# Substitutions in an antibody Fv against a Polaribacter plasmid stabilization protein

The target was a plasmid stabilization protein from Polaribacter: MIIKWTDLAYDSFEDEIDFIINKWNKKEALKFSVLVQGFLILLEENPYLGKMSSYKGFRQFVLSTQTKIWYKIDEKMEIIYISFFWNNKKHPTNLIKYLK

The starting Fv, with VH and VL each numbered sequentially, was: VH: EVQLVESGGGVVQPGGSLRLSCVASGFTVSDYIMNWVRQAPGKGLEWVAFVRAYTGRKYYAESVRGRFTISRDDSKNTVFLQMDSLRPEDTAIYYCAKDLDYKFPVPPRLVFEHWGQGTLVTVSS VL: QSALTQPASVSGSPGQSITISCTGTTSDVEDLDDVSWYQQHPGKAPKAIIFDVSKRPSGISNRFSGSKFGNTASLTISGLQAEDEADYYCAALDDFLNGLFGGGTKVTVL

This is the structural model for those sequences.
Amino acid sequence: MIIKWTDLAYDSFEDEIDFIINKWNKKEALKFSVLVQGFLILLEENPYLGKMSSYKGFRQFVLSTQTKIWYKIDEKMEIIYISFFWNNKKHPTNLIKYLK
Amino acid sequence: EVQLVESGGGVVQPGGSLRLSCVASGFTVSDYIMNWVRQAPGKGLEWVAFVRAYTGRKYYAESVRGRFTISRDDSKNTVFLQMDSLRPEDTAIYYCAKDLDYKFPVPPRLVFEHWGQGTLVTVSS
Amino acid sequence: QSALTQPASVSGSPGQSITISCTGTTSDVEDLDDVSWYQQHPGKAPKAIIFDVSKRPSGISNRFSGSKFGNTASLTISGLQAEDEADYYCAALDDFLNGLFGGGTKVTVL
Repeated sequence: MIIKWTDLAYDSFEDEIDFIINKWNKKEALKFSVLVQGFLILLEENPYLGKMSSYKGFRQFVLSTQTKIWYKIDEKMEIIYISFFWNNKKHPTNLIKYLK
Repeated sequence: EVQLVESGGGVVQPGGSLRLSCVASGFTVSDYIMNWVRQAPGKGLEWVAFVRAYTGRKYYAESVRGRFTISRDDSKNTVFLQMDSLRPEDTAIYYCAKDLDYKFPVPPRLVFEHWGQGTLVTVSS
Repeated sequence: QSALTQPASVSGSPGQSITISCTGTTSDVEDLDDVSWYQQHPGKAPKAIIFDVSKRPSGISNRFSGSKFGNTASLTISGLQAEDEADYYCAALDDFLNGLFGGGTKVTVL
């Protein structure tokens, strides 16, 4: 399947990079980027790796102790939409806003 | 074939302004980190600014922060550097540079993969 | 002083190997996993020769190799040739996403 990113996915990925740089350093941000790249490679061949969520067709996968990646599959178009990255340090009510 | 063509350089007095353009061909500028790098006569390379792929977040060297603005016009496949409050120490050849060819989100790093030929900016009275 | 320190010059004879160092001088630039290297001949734009410590762009001779140890990256030019006479710059991001260049190293082929 082909992977596409939503605007929120781009913004939330860059937010995670900035969070990691501010909390730790560039080295940890590079490691996170490598984790994401590795997951996306696996996801192209294994679209159902993430757990089905109770929210309308979203799937989630744990990337690290602090960060999950959320995505949807369009089976008709054979497209995986990376929807957003979620940091568990954020207030849970903000997650509901992303899931709309 | 990737090409980057800078223009807009010239002679300007201190306190003046110039707008540099970098017209790209062979790739889409919004898919990559785009950079401005300068080189004063007889000196080394100095990074000036970059704009991130897709989101367009902008980053500046401390020496130019508040005076220079990087921007991107995706409809013209062009990157700009607006330079205001110019100083003699801004005298340099200004290069536009394209980051690495990536399909995935780029890690937080810069690689100046392709360079233009540069445009000369001279700030003198 | 530059946050990335390079020797001002290095020289060698044709056929020799030379090494150019690039050292991060502050805690904000100790990690050089993203270091890249650029060759610049007089009057020309720079050209990328190494990225991500040790990877070569397409079309770059395998005589150019890169490595790092601790906070020091190294560019090695083996089989030194007259056309290798140029200025060489290392580059990396610091922890605050500032782009950094070393001061440059002039390579002279004797």

All structures and effects on binding described here were predicted by computation, and none was measured in the laboratory.

1. The first trial combined VH R52H and VH P107S, which together were expected to hurt binding. In the starting design, VH Arg52 formed a salt bridge with target Glu14, and VH Pro107 rested against target Leu30. The variant could not be placed reliably, so neither substitution could be blamed, and the starting design remained the current lead.

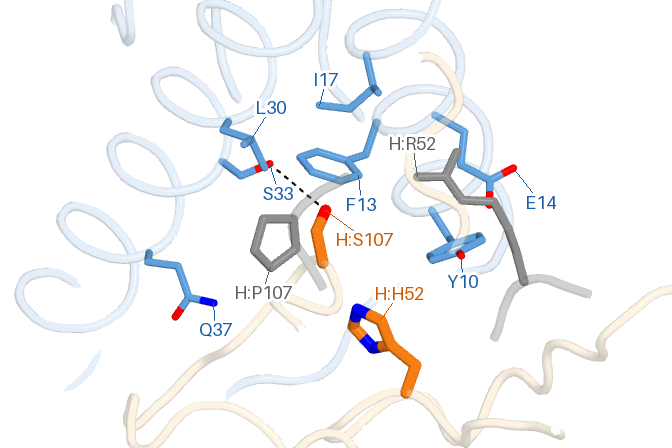
VH R52H and P107S near target Glu14, Leu30 and Ser33, with old side chains gray, new ones orange and target residues blue. The close-ups each come from a single predicted structure, whose polar contacts are dashed; the discussion ignores those that don't recur across predictions.

2. VH P107A was expected to help greatly and became the current lead. The alanine traded proline's contact with target Leu30 for one with Ile17, and its backbone hydrogen-bonded to target Ser33. Nearby, VH Lys103 gained a salt bridge to target Glu44, and VH Phe104 reached target Ile3. Removing a proline frees a backbone amide and relaxes the chain, which probably let CDR-H3 settle more fully.

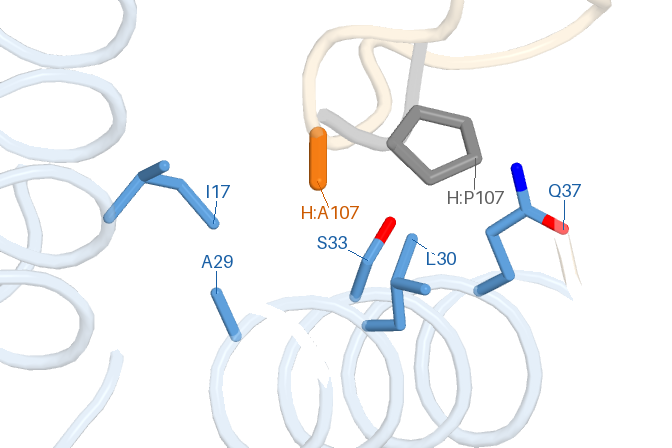
VH P107A with target Ile17, Leu30 and Ser33.

3. Together, VH V106Q and VL D95Q were expected to help, and both were kept. Where VH Val106 had simply leaned on target Gln37, the glutamine hydrogen-bonded to target Ser33 and Gln37. VL Gln95 only grazed the surface, giving up the aspartate's contact with target Asn25 and its bond to the Lys26 backbone. Either substitution could have supplied the gain.

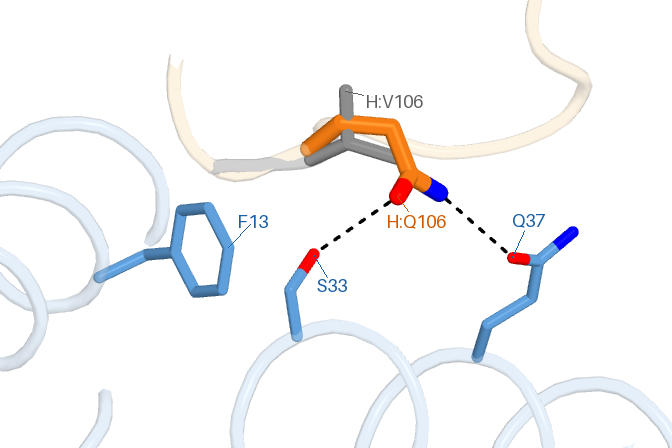
VH V106Q with target Phe13, Ser33 and Gln37.

4. VH Y54H was expected to make little difference and was not adopted. Both rings lay against target Tyr10, and the histidine added a hydrogen bond to it, perhaps one worth little more than a bond to water.

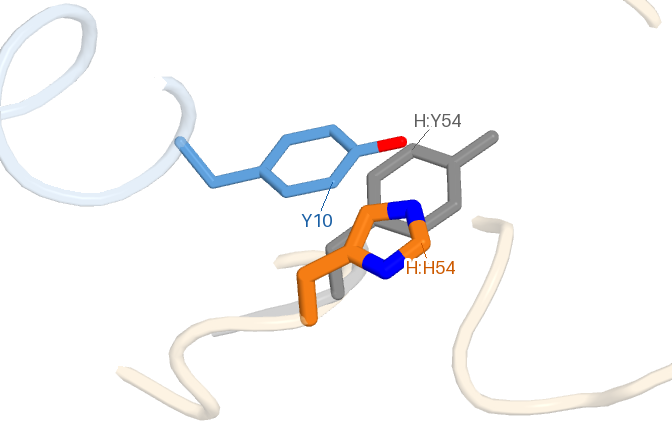
VH Y54H beside target Tyr10.

5. Next came VH F104L, which was expected to hurt and was dropped. Phenylalanine had spanned target Ile3, Gln37 and Leu40, whereas leucine held only Gln37. The salt bridge from VH Lys103 to target Glu44 also disappeared. The smaller side chain seemed unable to cover this largely hydrophobic patch.

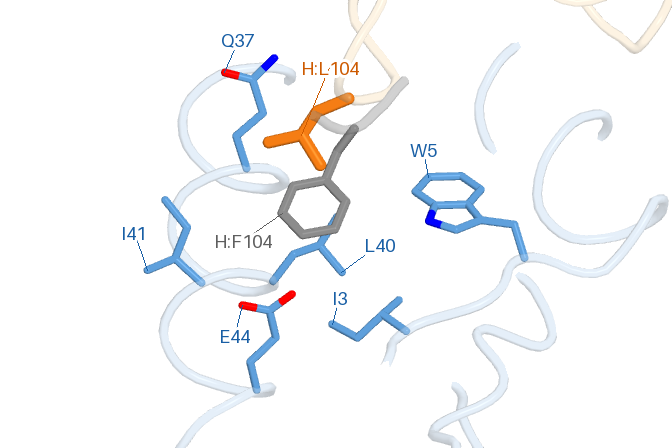
VH F104L with target Ile3, Gln37 and Leu40.

6. At the same position, VH F104P was also expected to hurt, so the phenylalanine stayed. The loop shifted, putting the new proline against target Trp5, Tyr10 and Phe13 and moving VH Pro105 toward target Ser33 and Val36. As with leucine, the contacts with target Ile3, Leu40 and Glu44 were lost, which suggested that the aromatic ring anchored this stretch.

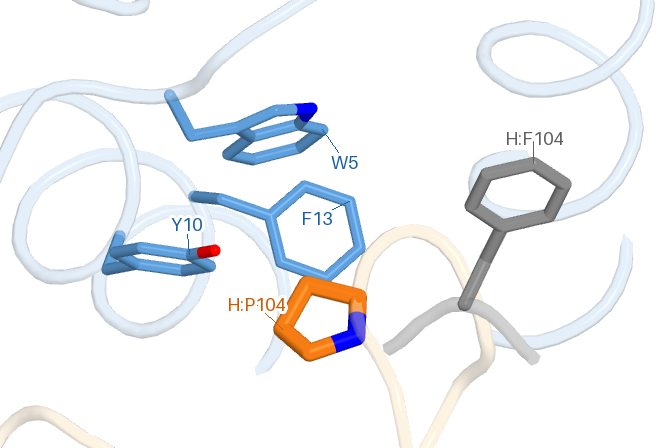
VH F104P near target Trp5, Tyr10 and Phe13, with the old binder laid onto the new pose.

7. The pairing of VH Y54F with VL L93Y was expected to hurt and was set aside. VH Phe54 still met target Tyr10, while VL Tyr93 kept the backbone hydrogen bond to target Lys26 and added packing there. VL Glu30 gained contacts along target Asn25 to Lys27, and VL Asp31 lost its contact with that Lys27. These changes did not readily explain the result.

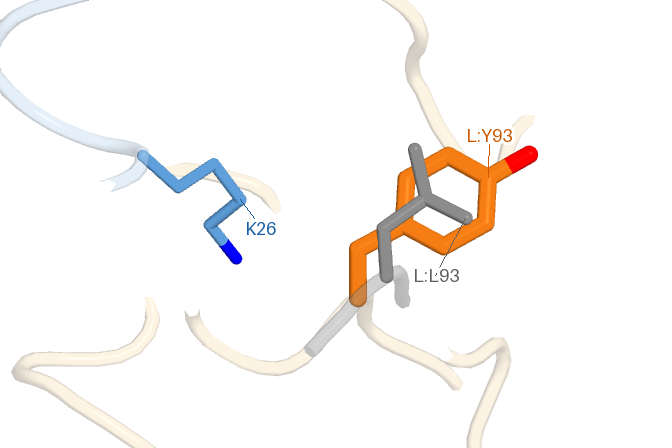
VL L93Y beside target Lys26.

8. VH I33D was expected to help and was carried forward. Neither side chain made a lasting contact with the target. VH Arg52 actually lost its packing against target Glu14 and a salt bridge to Asp18, and VH Thr55 drew away from target Asp11. The contacts left the gain unexplained, though an indirect effect on loop conformation was possible.

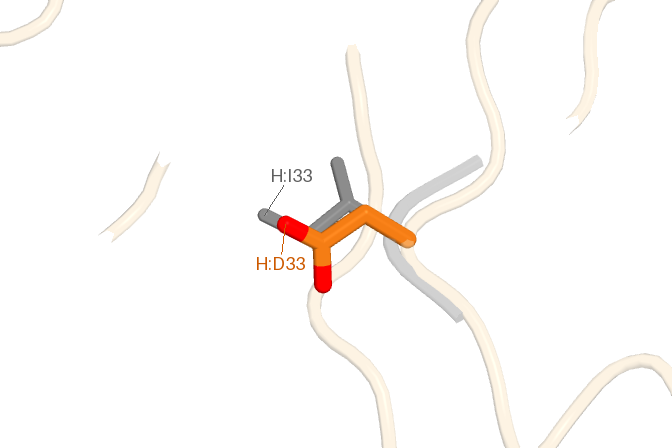
VH I33D, with no target residue close enough to be drawn.

9. VH P105V was expected to hurt badly and was discarded. Proline had nestled against the aromatic rings of target Trp5, Tyr10 and Phe13, with a backbone hydrogen bond to Gln37. Valine picked up target Ser33 and Val36 but lost Tyr10 and that bond, and neighboring VH Gln106 lost its hydrogen bonds too. The proline ring probably both fitted the aromatic cluster and fixed the loop's shape.

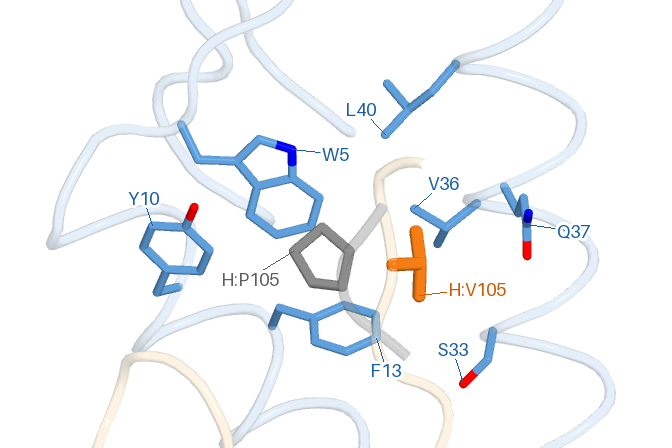
VH P105V with target Trp5, Tyr10, Phe13 and Gln37.

10. This trial made VH R57I, VH F104L and VL D34N at once; the set was expected to hurt severely and was not kept. In the current lead, VH Arg57 paired with target Asp11, Asp15 and Asp18, VH Phe104 covered target Ile3 and Leu40, and VL Asp34 paired with target Lys26. No dependable pose emerged for the variant. Losing complementary charges plausibly compounded the cost already seen for F104L.

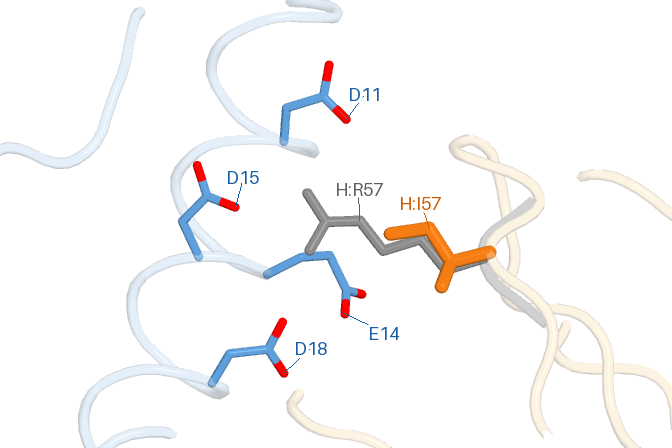
VH R57I near target Asp11, Glu14, Asp15 and Asp18, with the variant laid onto the earlier design's pose.

11. On its own, VH R52S was expected to hurt greatly, and the arginine was retained. Serine replaced the salt bridge to target Glu14 with a hydrogen bond. VH Thr55 and Arg57 also engaged that glutamate, apparently without compensating. A long, positively charged side chain seemed important here, consistent with the first trial.

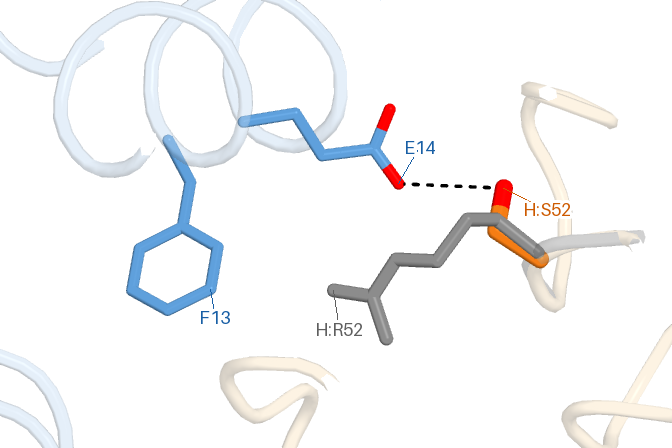
VH R52S with target Phe13 and Glu14.

12. VH K103H with VH P105W was expected to hurt badly, leaving the current lead unchanged. The histidine reduced the salt bridge with target Glu44 to a hydrogen bond. The tryptophan still touched target Trp5, Tyr10 and Phe13 but, like valine, lacked the backbone bond to Gln37. That fitted a role for proline in backbone geometry, although the lost charge could also have been responsible.

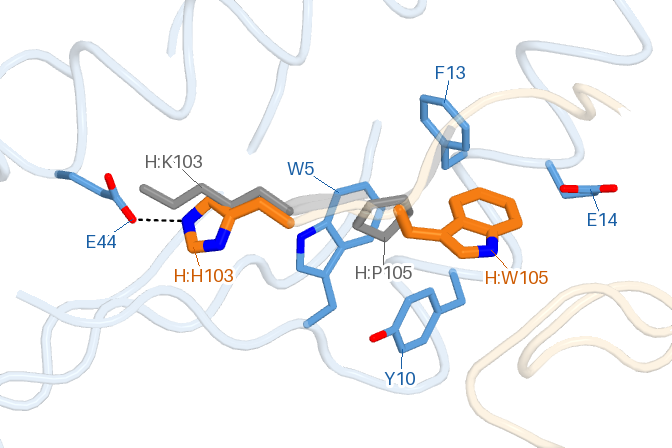
VH K103H and P105W with target Trp5, Tyr10, Phe13 and Glu44.

13. VH Q106A was expected to be roughly neutral and was not taken up. Alanine lost the hydrogen bonds to target Ser33 and Gln37 and scarcely reached either residue, while the VH Phe104 backbone gained a bond to that Gln37. The glutamine's bonds thus appeared dispensable or easily replaced.

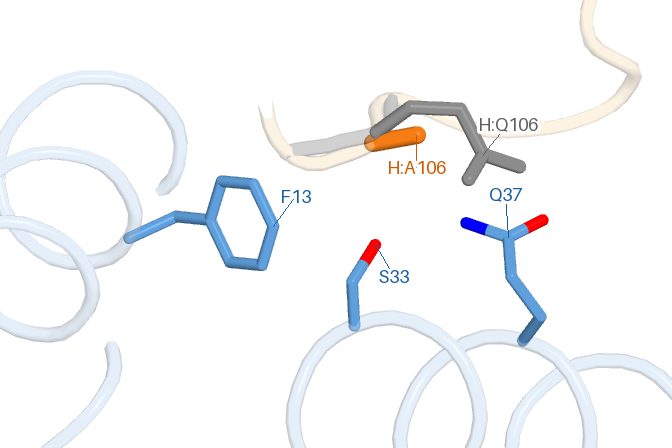
VH Q106A with target Phe13, Ser33 and Gln37.

14. Further along CDR-H3, VH P108L was expected to hurt and was dropped. Proline had only brushed target Ile17 and Leu30, whereas leucine pressed against both and against Ala29. However, VH Gln106 and the VH Ala107 backbone lost their hydrogen bonds to target Ser33. The extra hydrophobic contact may have come at the price of loop geometry.

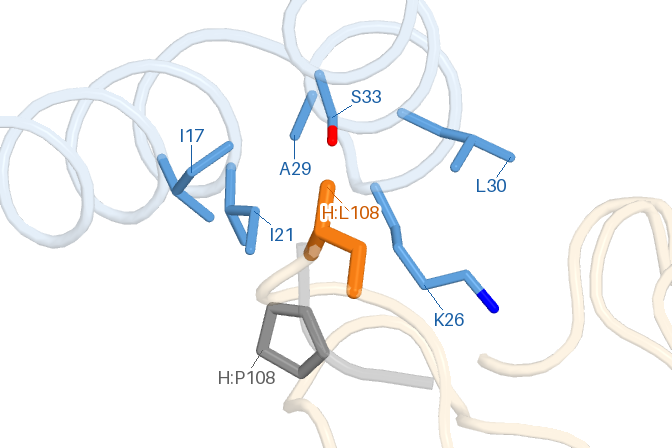
VH P108L with target Ile17, Ala29, Leu30 and Ser33.

15. Made together, VH R57Y and VL D31S were expected to hurt severely, and neither was kept. Tyrosine hydrogen-bonded to target Asp15 and lay against Asp18 but could not reproduce arginine's salt bridges. The serine exchanged a contact with target Lys27 for a backbone bond to Lys26. Target Glu14 also lost its salt bridge to VH Arg52 and came close to the like-charged VH Asp33. Poorer charge matching was a likely cause, though neither substitution was tested alone.

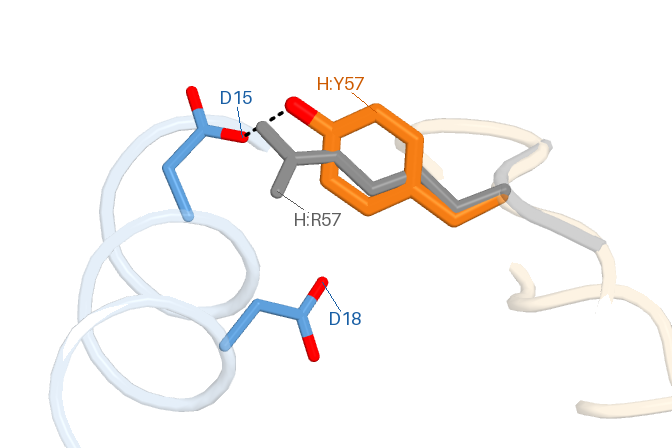
VH R57Y near target Asp15 and Asp18, with the old binder laid onto the new pose.

16. The combination of VH Y32S, VH Y54H and VL G99P was expected to help and became the current lead. VH position 32 and VL position 99 had no persistent target contact before or after, and VH His54 stayed against target Tyr10. Elsewhere, VH Thr55 gained packing with target Asp11, VH Phe104 with target Ile41, and VL Leu97 with target Lys26, while VH Gln106 lost its hydrogen bonds. Y54H alone had been neutral in an earlier background, so the benefit may have been indirect, but no single substitution could be credited.

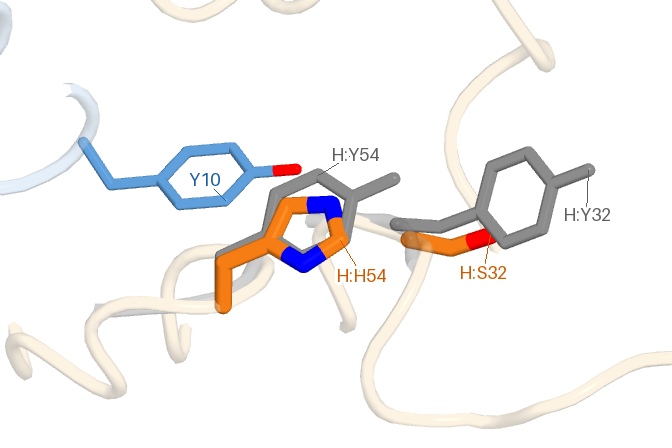
VH Y32S and Y54H with target Tyr10.

17. VH R109P was expected to hurt greatly and was rejected. Arginine had only skimmed target Leu30, and proline made no stable contact. Although CDR-H2 gained bonds to target Glu14, VH Pro105 lost its backbone bond to target Gln37, and VL Leu97 left target Leu30. Constraining the backbone here probably distorted CDR-H3.

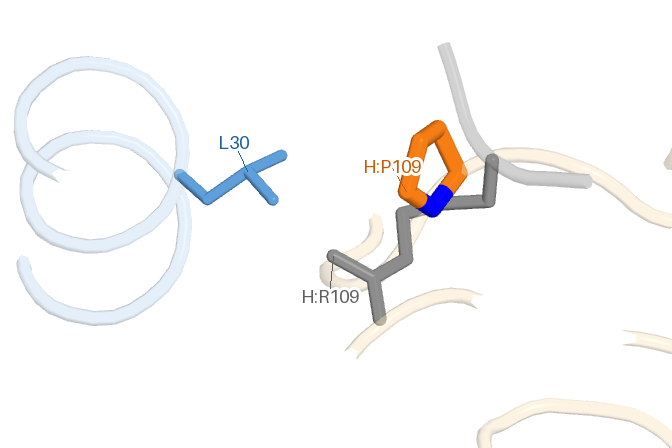
VH R109P near target Leu30.

18. VL F96Y was expected to leave binding about the same and was not adopted. Either ring made only glancing contact with target Ile21, so the added hydroxyl apparently had little to engage.

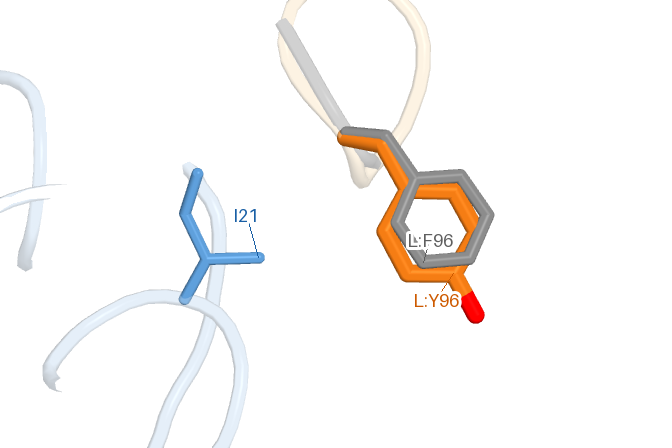
VL F96Y near target Ile21.

The best design came from trial 16 and was predicted to bind far better than the start, with a confidently modelled interface. It carried VH Y32S, I33D, Y54H, V106Q and P107A, together with VL D95Q and G99P.

Its sequence was: VH: EVQLVESGGGVVQPGGSLRLSCVASGFTVSDSDMNWVRQAPGKGLEWVAFVRAHTGRKYYAESVRGRFTISRDDSKNTVFLQMDSLRPEDTAIYYCAKDLDYKFPQAPRLVFEHWGQGTLVTVSS VL: QSALTQPASVSGSPGQSITISCTGTTSDVEDLDDVSWYQQHPGKAPKAIIFDVSKRPSGISNRFSGSKFGNTASLTISGLQAEDEADYYCAALDQFLNPLFGGGTKVTVL

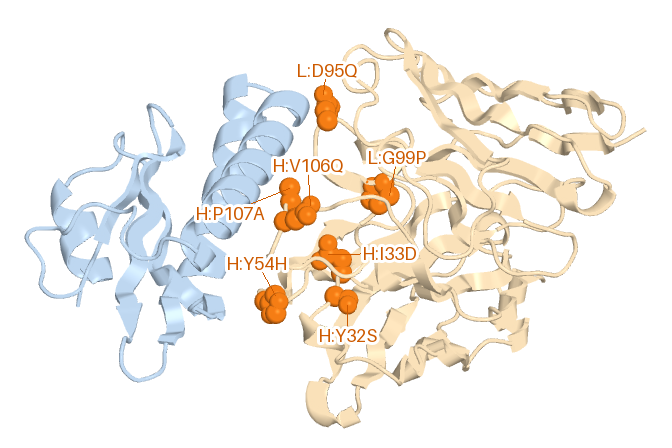
The final complex, with the target pale blue, the binder pale orange and side chains that differ from the start as orange spheres.

Overall, the predictions favored a precisely shaped CDR-H3. It worked best with a broad aromatic ring at VH 104 over target Ile3, Leu40 and Ile41, proline at VH 105 against target Trp5 and Tyr10, and a small alanine at VH 107 with its backbone bonded to target Ser33. Around that core they favored complementary charges: arginines at VH 52 and 57 facing target Asp11, Glu14, Asp15 and Asp18, lysine at VH 103 facing target Glu44, and aspartate at VL 34 facing target Lys26. Of these charges, only VH Arg52 was tested alone. VL Leu93 added a backbone bond to target Lys26, and VL Leu97 covered target Ile21 and Leu30.

VH 54, VH 106 and VL 96 tolerated the single substitutions tried. The predictions disfavored removing the paired charges, shrinking VH Phe104, replacing the prolines at VH 105 or 108, and introducing one at VH 109. Added contacts seemed to be worth little when they disturbed the loop's backbone bonds to the target.